# Nanobody substitutions against ThiS

The target is the bacterial thiamine biosynthesis protein ThiS: MEAMFVIANGEKVAAQLPATLEEFLVAHGLLPRSVVVEHNGEAVAPSEFAARRVVAGDRLEIVKIVAGG

The starting nanobody, numbered sequentially along its chain, is: QVQLQESGGGLVQPGGSLRLSCAASGFTFSDYSMSWVRQAPGEGREWVSYIEADGSVTYYADSVKGRFTIARDNVKNTLYLLMDSLKSDDTAVYYCARQELGSLAQFREEGYDVWGQGTQVTVSS

Backbone model:
């Protein structure tokens, strides 16, 4: 399968696309409950991650939540 | 002890083939995406190929596309690089590398937290 890419935190990232945001995060070892995500400039609520579609060429900004502990 | 150990390098003539292996131990291999990276004498590291943890997505540098094949066996905890149509420009030390969980840097060394010792591939007449 030919690789498709998104730009995540400024990095070109090969991924299986299209995917839900939740699928993308898990595939790259990111815990959905531990991150804040903007998708193409729009903040995405965690409750939306499982339904939010990500396609090739999309831009993601992903910030890990630094929890106490 | 988390380890990656490469093998299968050697001396080969142009047009020849080699299969590199990378044995993983001390961690759950199937949880991690992996890459092959090479370094020619006097040069920086050049990323070669990438494979997702479950093998569903692979990617190749343009310089090796169509000639090299990355594969993994998650039962044997082994990563492979099948190299065909070898050229003198392929001469390098080849490293396997484990991508750090949560890293998005697939093509930079900072995205990788475990490296093997390297195996030498020499393509010369």
């Amino acid at each position: 399968m030919e690789a498709m890419f998104v730009i995540a935190n400024g990095e070109k990232v090969a991924a299986q696309l299209p995917a839900t945001l939740e699928e993308f995060l898990v595939a790259h070892g990111l815990l959905p409950r531990s991150v804040v995500v903007e998708h193409n400039g729009e903040a995405v609520a965690p409750s939306e991650f499982a339904a939010r579609r990500v396609v090739a060429g999309d831009r993601l900004e992903i910030v890990k939540i630094v929890a106490g502990g | 002890q988390v380890q990656l150990q490469e093998s299968g390098g050697g001396l080969v003539q142009p047009g020849g083939s080699l299969r590199l292996s990378c044995a993983a131990s001390g961690f759950t291999f199937s949880d991690y995406s992996m890459s092959w990276v090479r370094q020619a004498p006097g040069e920086g590291r050049e990323w070669v190929s990438y494979i997702e943890a479950d093998g569903s997505v692979t990617y190749y540098a343009d310089s090796v596309k169509g000639r090299f094949t990355i594969a993994r066996d998650n039962v044997k905890n082994t990563l492979y690089l099948l190299m065909d149509s070898l050229k003198s420009d392929d001469t390098a030390v080849y490293y396997c590398a484990r991508q750090e969980l949560g890293s998005l840097a697939q093509f930079r060394e900072e995205g990788y937290d475990v490296w093997g010792q390297g195996t030498q591939v020499t393509v010369s007449s």

All structures and changes in binding described here come from prediction, not from measurement.

Step 1. Y50L/S103V is expected to hurt badly. Binder Tyr50 in CDR2 and Ser103 in CDR3 each only graze target His28, yet the variant cannot be placed reliably on ThiS. Both substitutions trade a hydroxyl-bearing side chain for an aliphatic one, and this step cannot separate their effects. The starting design is kept.

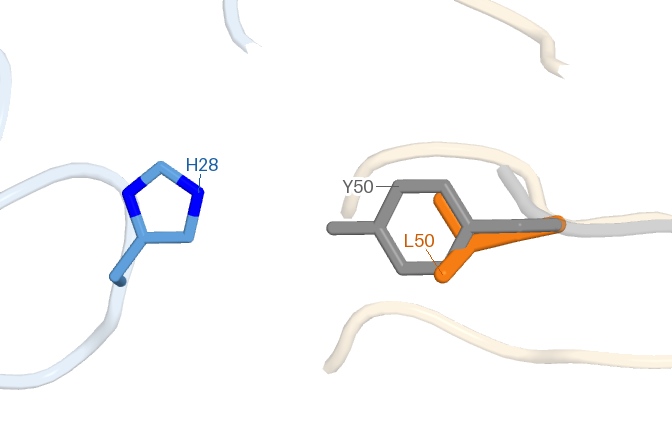
Y50L beside target His28, with the variant laid onto the earlier design's pose, the old side chain in gray, the new one in orange and the target in blue. In every panel, a dashed line is a polar contact in that particular model; a bond that most other predictions lack is treated as absent in the text.

Step 2. Q106P, in CDR3, is expected to hurt severely and is dropped. Binder Gln106 lies against target Val13 and Ala14 on a strand and hydrogen-bonds to the Ala14 backbone. With proline, no dependable binding mode emerges, plausibly because its compact ring has neither the reach nor the polar group to replace glutamine.

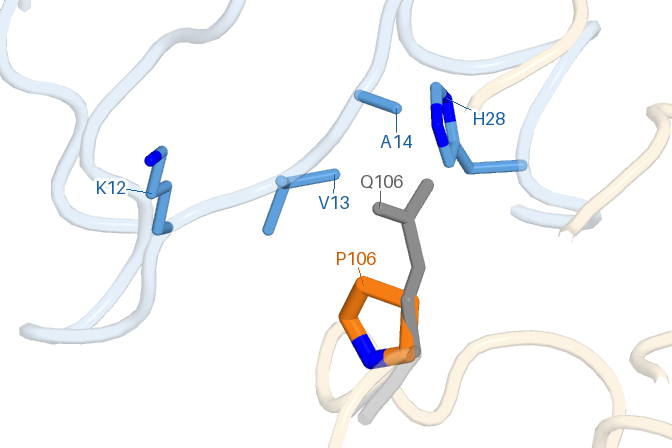
Q106P with target Lys12, Val13, Ala14 and His28.

Step 3. Changed together as Q106R/F107P, two CDR3 neighbors are expected to hurt a great deal. The pair removes both the amide that bonds to target Ala14 and the aromatic ring that rests on target Phe5. The variant's placement is uncertain, and either loss could be responsible. Neither substitution is kept.

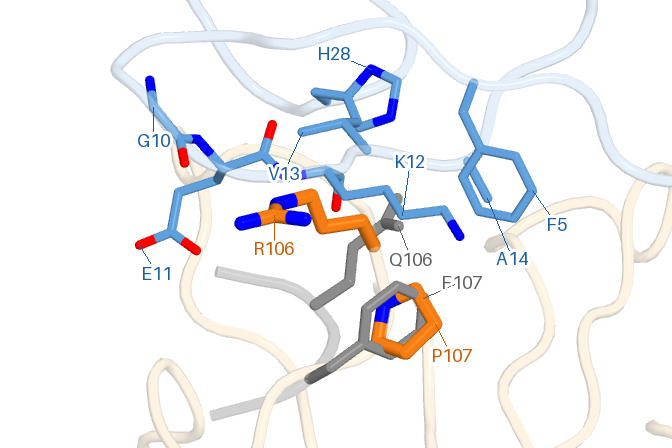
Q106R/F107P overlaid on the earlier design's pose, near target Phe5, Val13, Ala14 and His28.

Step 4. Y50S is expected to hurt strongly, so tyrosine stays. The model finds no convincing complex with serine here, which the faint contact between binder Tyr50 and target His28 does not explain. The large ring may support the nanobody's own binding loops.

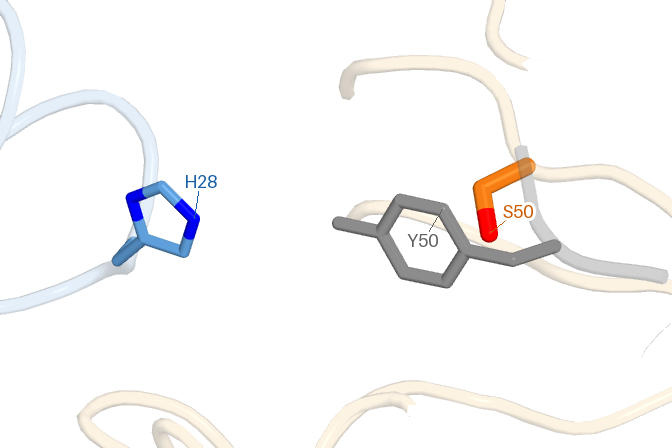
Y50S next to target His28.

Step 5. The substitution Q106T is expected to hurt badly and is set aside. Glutamine's contacts with target Val13 and Ala14 give way to an unresolved binding mode. Threonine can form hydrogen bonds, but its short, branched side chain probably cannot span the same gap.

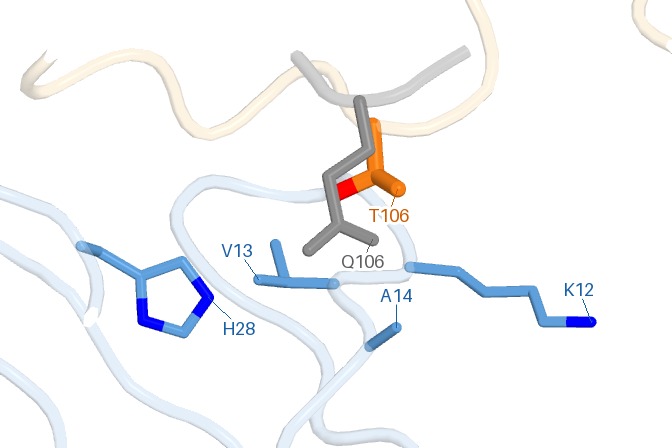
Q106T alongside target Lys12, Val13, Ala14 and His28.

Step 6. E100K, a charge reversal in CDR3, is expected to hurt. Binder Glu100 has no consistent contact with the target, and the lysine variant has no reliable placement, so the contacts offer no explanation. The starting sequence remains the best design so far.

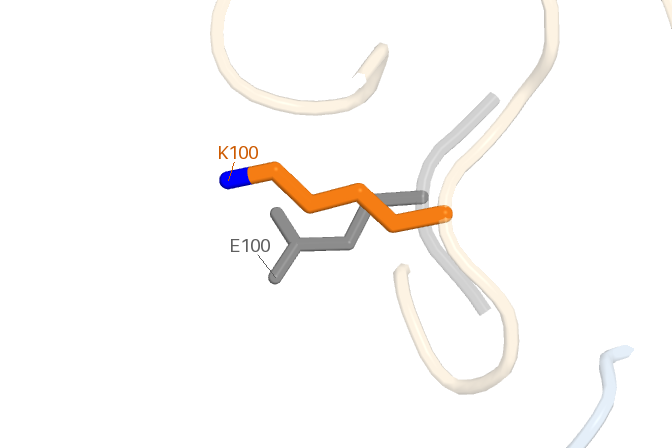
E100K, with no target residue near enough to draw.

Step 7. Q106N is expected to hurt severely and is not kept. Asparagine retains the amide that glutamine presents to the backbone of target Ala14, but on a chain one carbon shorter, and the complex becomes uncertain. This suggests that length matters here as well as polarity.

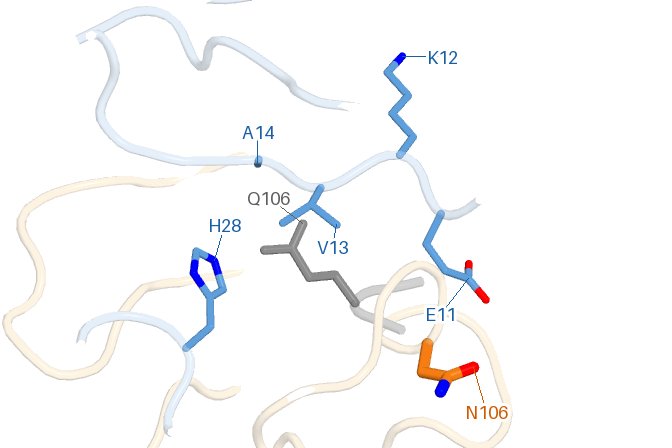
Q106N superimposed on the earlier design's pose, with target Glu11 through Ala14 and His28.

Step 8. D54N, in CDR2, is expected to help, and the variant becomes the best design so far. Neither aspartate nor asparagine here holds a steady contact with ThiS. Elsewhere, binder Leu104 picks up target Asn9, while binder Tyr59 loses target Ala3. Removing a negative charge may suit this acidic target, but no direct contact accounts for the gain.

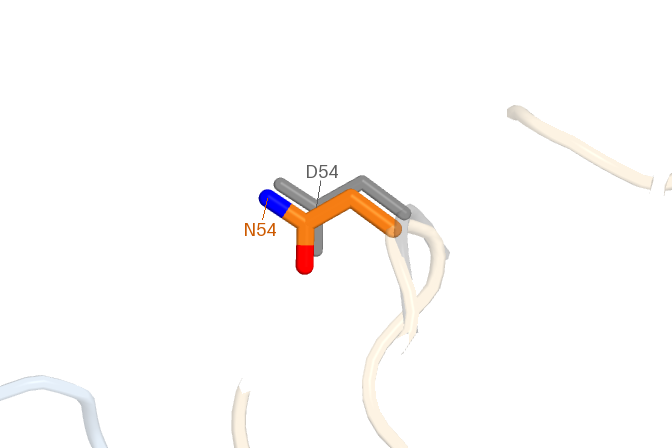
D54N, with no target residue within drawing range.

Step 9. E52R/L104N is expected to hurt greatly and is discarded. Binder Glu52 in CDR2 only skims target Ala14, Ala15, Gln16 and His28, whereas Leu104 in CDR3 nestles among target Ala8, Asn9, Val13, Phe24, His28 and Leu30. The variant cannot be positioned with confidence. A polar asparagine in that largely hydrophobic pocket is a likely cause, though the arginine may contribute.

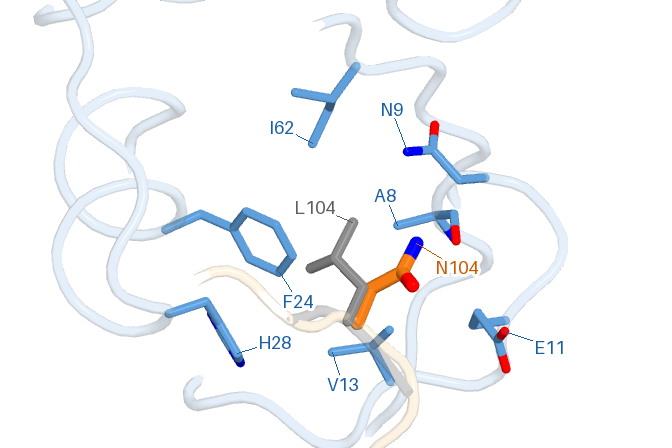
L104N laid onto the earlier design's pose, among target Ala8, Asn9, Glu11, Val13, Phe24, His28 and Ile62.

Step 10. E52M is expected to help and is carried forward with D54N. Where glutamate merely brushes the surface, binder Met52 settles against Ala27 and His28 on the target's helix. A flexible, nonpolar side chain seems to suit this patch, perhaps because it can lie there without the cost of stripping water from a charge.

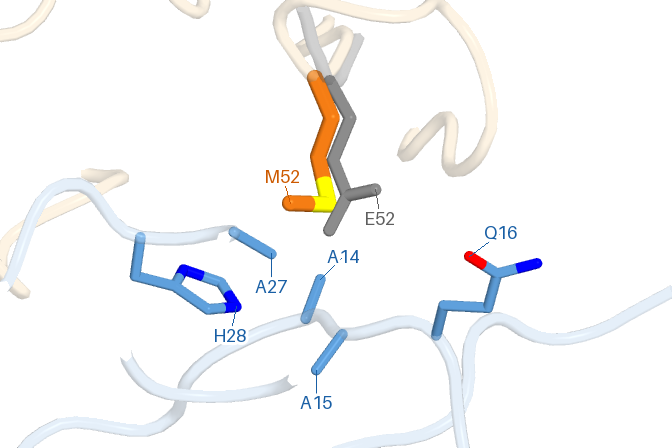
E52M with target Ala14, Ala15, Gln16, Ala27 and His28.

Step 11. In combination, V57T/A105F is expected to hurt badly. Binder Val57 in CDR2 covers target Ala14, Ala15 and Gln16, but the more polar threonine scarcely reaches Gln16. In CDR3, Phe105 leans on target Glu11, which alanine only grazes. Binder Leu101 gains target Gly29, but Met52 loses target His28, and Leu104 loses target Phe24 and Leu30. The interface appears to shift, with neither substitution singled out as the cause, and both are dropped.

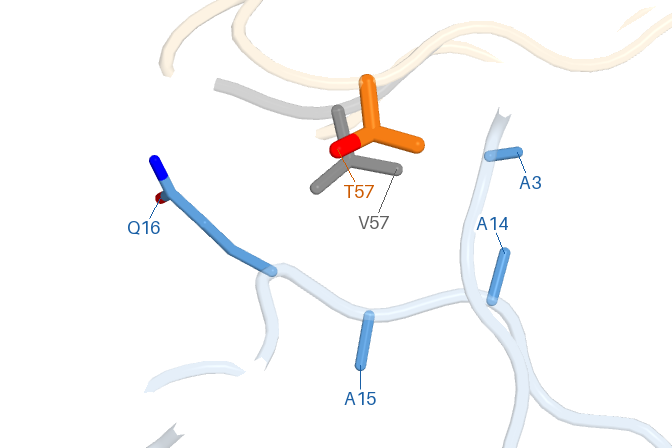
V57T near target Ala3, Ala14, Ala15 and Gln16.

Step 12. L104V is expected to hurt, so leucine is retained. In the best design so far, binder Leu104 touches target Ala8, Asn9, Phe24, His28 and Leu30, and valine keeps only Ala8. Although hydrophobic, it is apparently too short to reach the helix side of the pocket.

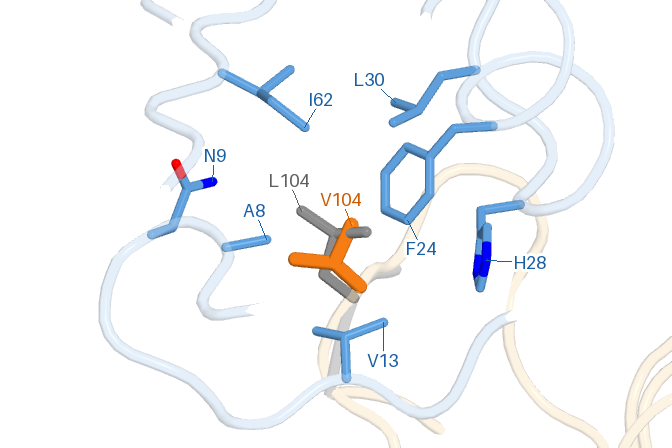
L104V among target Ala8, Asn9, Val13, Phe24, His28, Leu30 and Ile62.

Step 13. Lysine at the same position, L104K, is expected to hurt severely and is rejected. Leucine's fit against target Phe24, Leu30 and their neighbors gives way to a complex with no trustworthy arrangement. Lysine has the length, but burying its charge among nonpolar groups is probably costly.

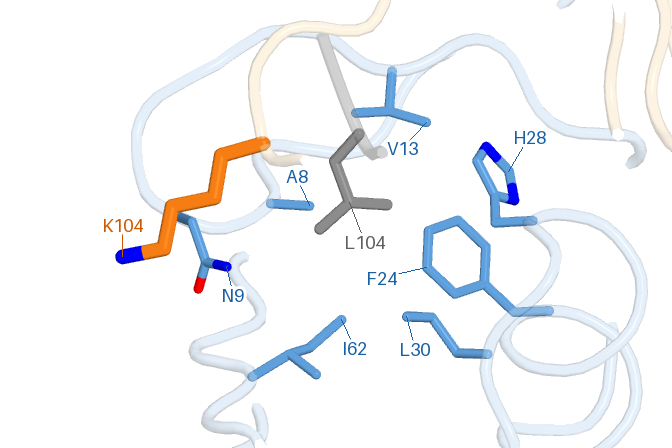
L104K with target Ala8, Asn9, Val13, Phe24, His28, Leu30 and Ile62.

Step 14. L104Y is expected to hurt a great deal. Tyrosine keeps target Ala8, Asn9 and Leu30 and adds Glu11 and Ile62, but gives up Phe24 and His28 on the helix. The new contacts evidently do not compensate, perhaps because a rigid ring with a polar tip fits the pocket poorly. Binder Leu104 stays.

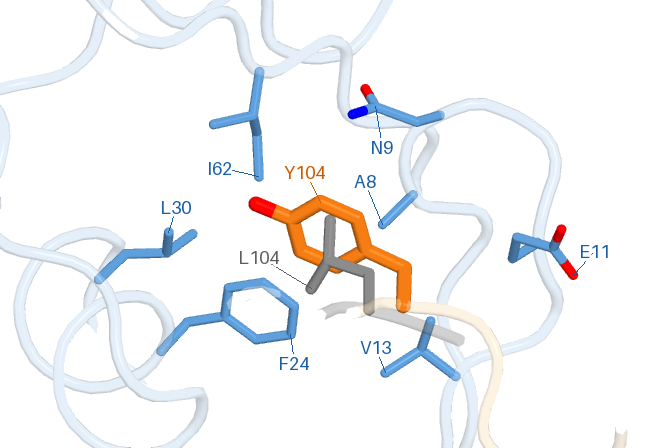
L104Y surrounded by target Ala8, Asn9, Glu11, Val13, Phe24, Leu30 and Ile62.

Step 15. The pair A105D/Q106N is expected to hurt and is not adopted. Binder Asp105 loses alanine's light touch on target Glu11, possibly through charge repulsion. Asn106 still contacts target Ala14 and bonds to its backbone, but misses Val13. CDR2 also rearranges: Tyr50 gains target Ala14, Val57 loses it, and Met52 moves from target Ala27 and His28 to Ala14 and Ala15. Step 7 makes Q106N a suspect, though the aspartate's share is unknown.

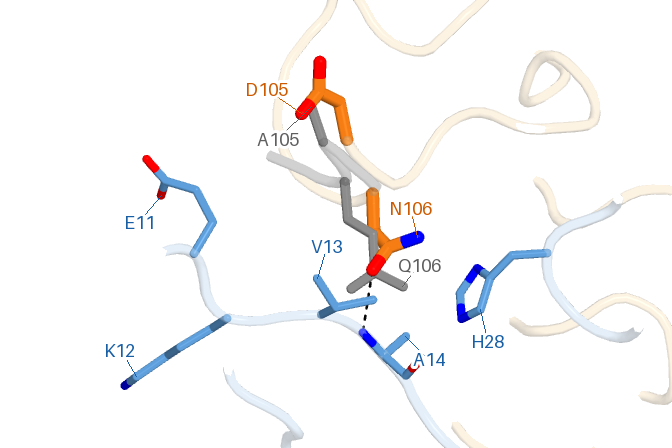
A105D/Q106N beside target Glu11 through Ala14 and His28.

Step 16. M52L/A105K is expected to help, and both substitutions join the best design so far. Binder Leu52 sits more loosely on target Ala27 and His28 than methionine does, while Lys105 rests against target Glu11, which alanine hardly reaches. Binder Tyr59 regains target Ala3, and Leu104 loses target His28. A positive charge beside the glutamate is a plausible source of the gain, but neither substitution is tested alone.

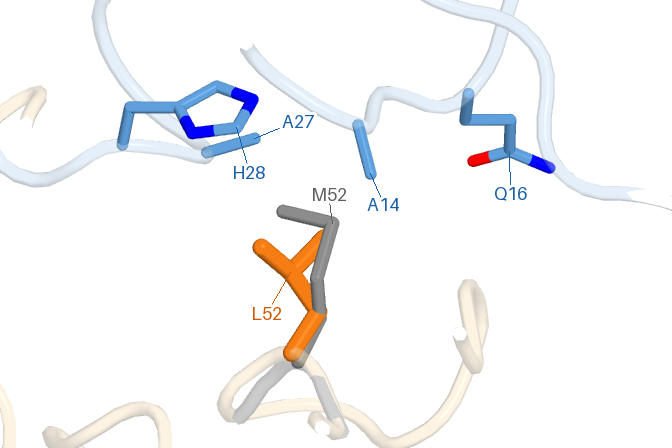
M52L near target Ala14, Gln16, Ala27 and His28.

Step 17. Q106M is expected to hurt strongly and is dropped. Methionine preserves the packing against target Val13 and Ala14 but loses the hydrogen bond to the Ala14 backbone. Binder Tyr59, Leu104 and Phe107 also part from target Ala3, Phe24 and Phe5, respectively. Since methionine is close to glutamine in size, the hydrogen bond probably helps align the wider interface.

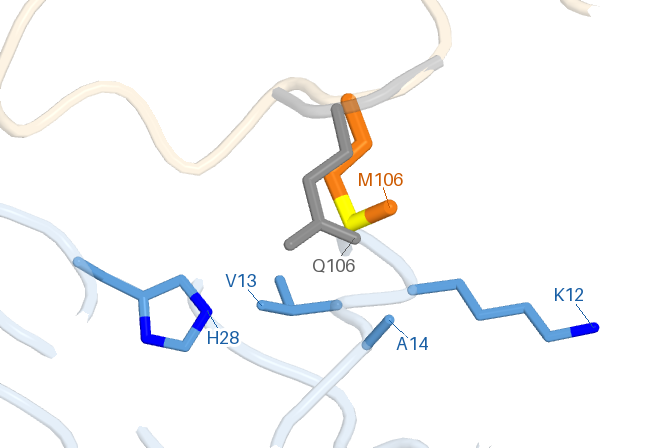
Q106M with target Lys12, Val13, Ala14 and His28.

Step 18. An aromatic replacement, Q106F, is expected to hurt badly. Phenylalanine touches target Val13 and His28 and abandons Ala14, hydrogen bond included. Binder Tyr50 now meets target Ala14 and bonds to its backbone, and Leu52 closes on target His28. This apparently cannot offset the losses, which again include the contacts with target Ala3, Phe24 and Phe5. Glutamine is kept.

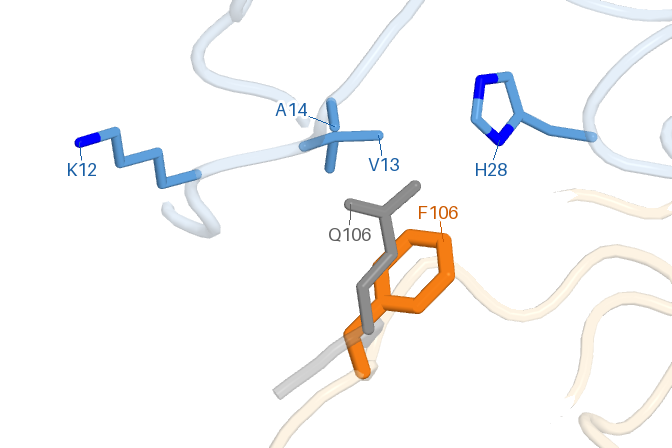
Q106F alongside target Lys12, Val13, Ala14 and His28.

Step 19. L104M is expected to make little difference, and leucine stays. In the best design so far, binder Leu104 lies against target Val13, Phe24 and Leu30. Methionine keeps Val13 and Phe24, loses Leu30, and adds Ala8, Asn9, Glu11 and His28. The pocket seems to accept a flexible hydrophobic chain of similar size, but broader contact brings no clear predicted gain.

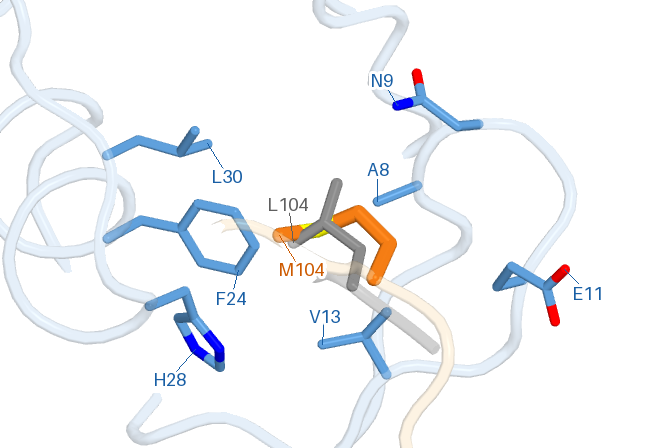
L104M among target Ala8, Asn9, Glu11, Val13, Phe24, His28 and Leu30.

The best design overall carries E52L/D54N/A105K, has a confidently modelled interface and is expected to bind far better than the start: QVQLQESGGGLVQPGGSLRLSCAASGFTFSDYSMSWVRQAPGEGREWVSYILANGSVTYYADSVKGRFTIARDNVKNTLYLLMDSLKSDDTAVYYCARQELGSLKQFREEGYDVWGQGTQVTVSS

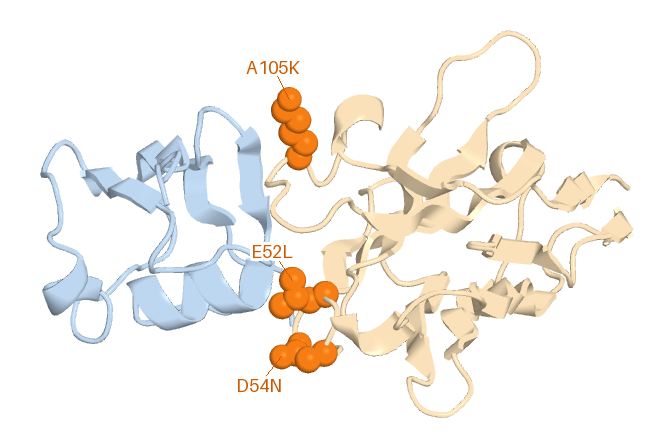
The whole final complex, with ThiS in pale blue, the nanobody in pale orange and the side chains of E52L/D54N/A105K as orange spheres.

The predictions favor a binder that grips ThiS mainly through CDR3. Position 104 needs a medium-sized hydrophobic side chain, leucine or methionine, in the pocket around target Val13 and Phe24. Position 106 favors glutamine, which combines packing on target Val13 and Ala14 with a hydrogen bond to the Ala14 backbone. Around these, binder Phe107 meets target Phe5, and Gly102 makes a backbone hydrogen bond with target Gly29. Target Glu11 forms a salt bridge with binder Arg108 and also contacts Lys105.

In CDR2, the favored design has Val57 against target Ala14 through Gln16, Tyr59 against target Ala3 and Phe5, tyrosine at 50, a nonpolar side chain at 52 and a neutral asparagine at 54. Every favorable step shifts the binder's charge in the positive direction, but E100K shows that this alone is not enough. The predictions argue against a short, charged or bulky polar side chain at 104, against shrinking Tyr50, and against any replacement at 106 that sacrifices either glutamine's reach or its hydrogen bond.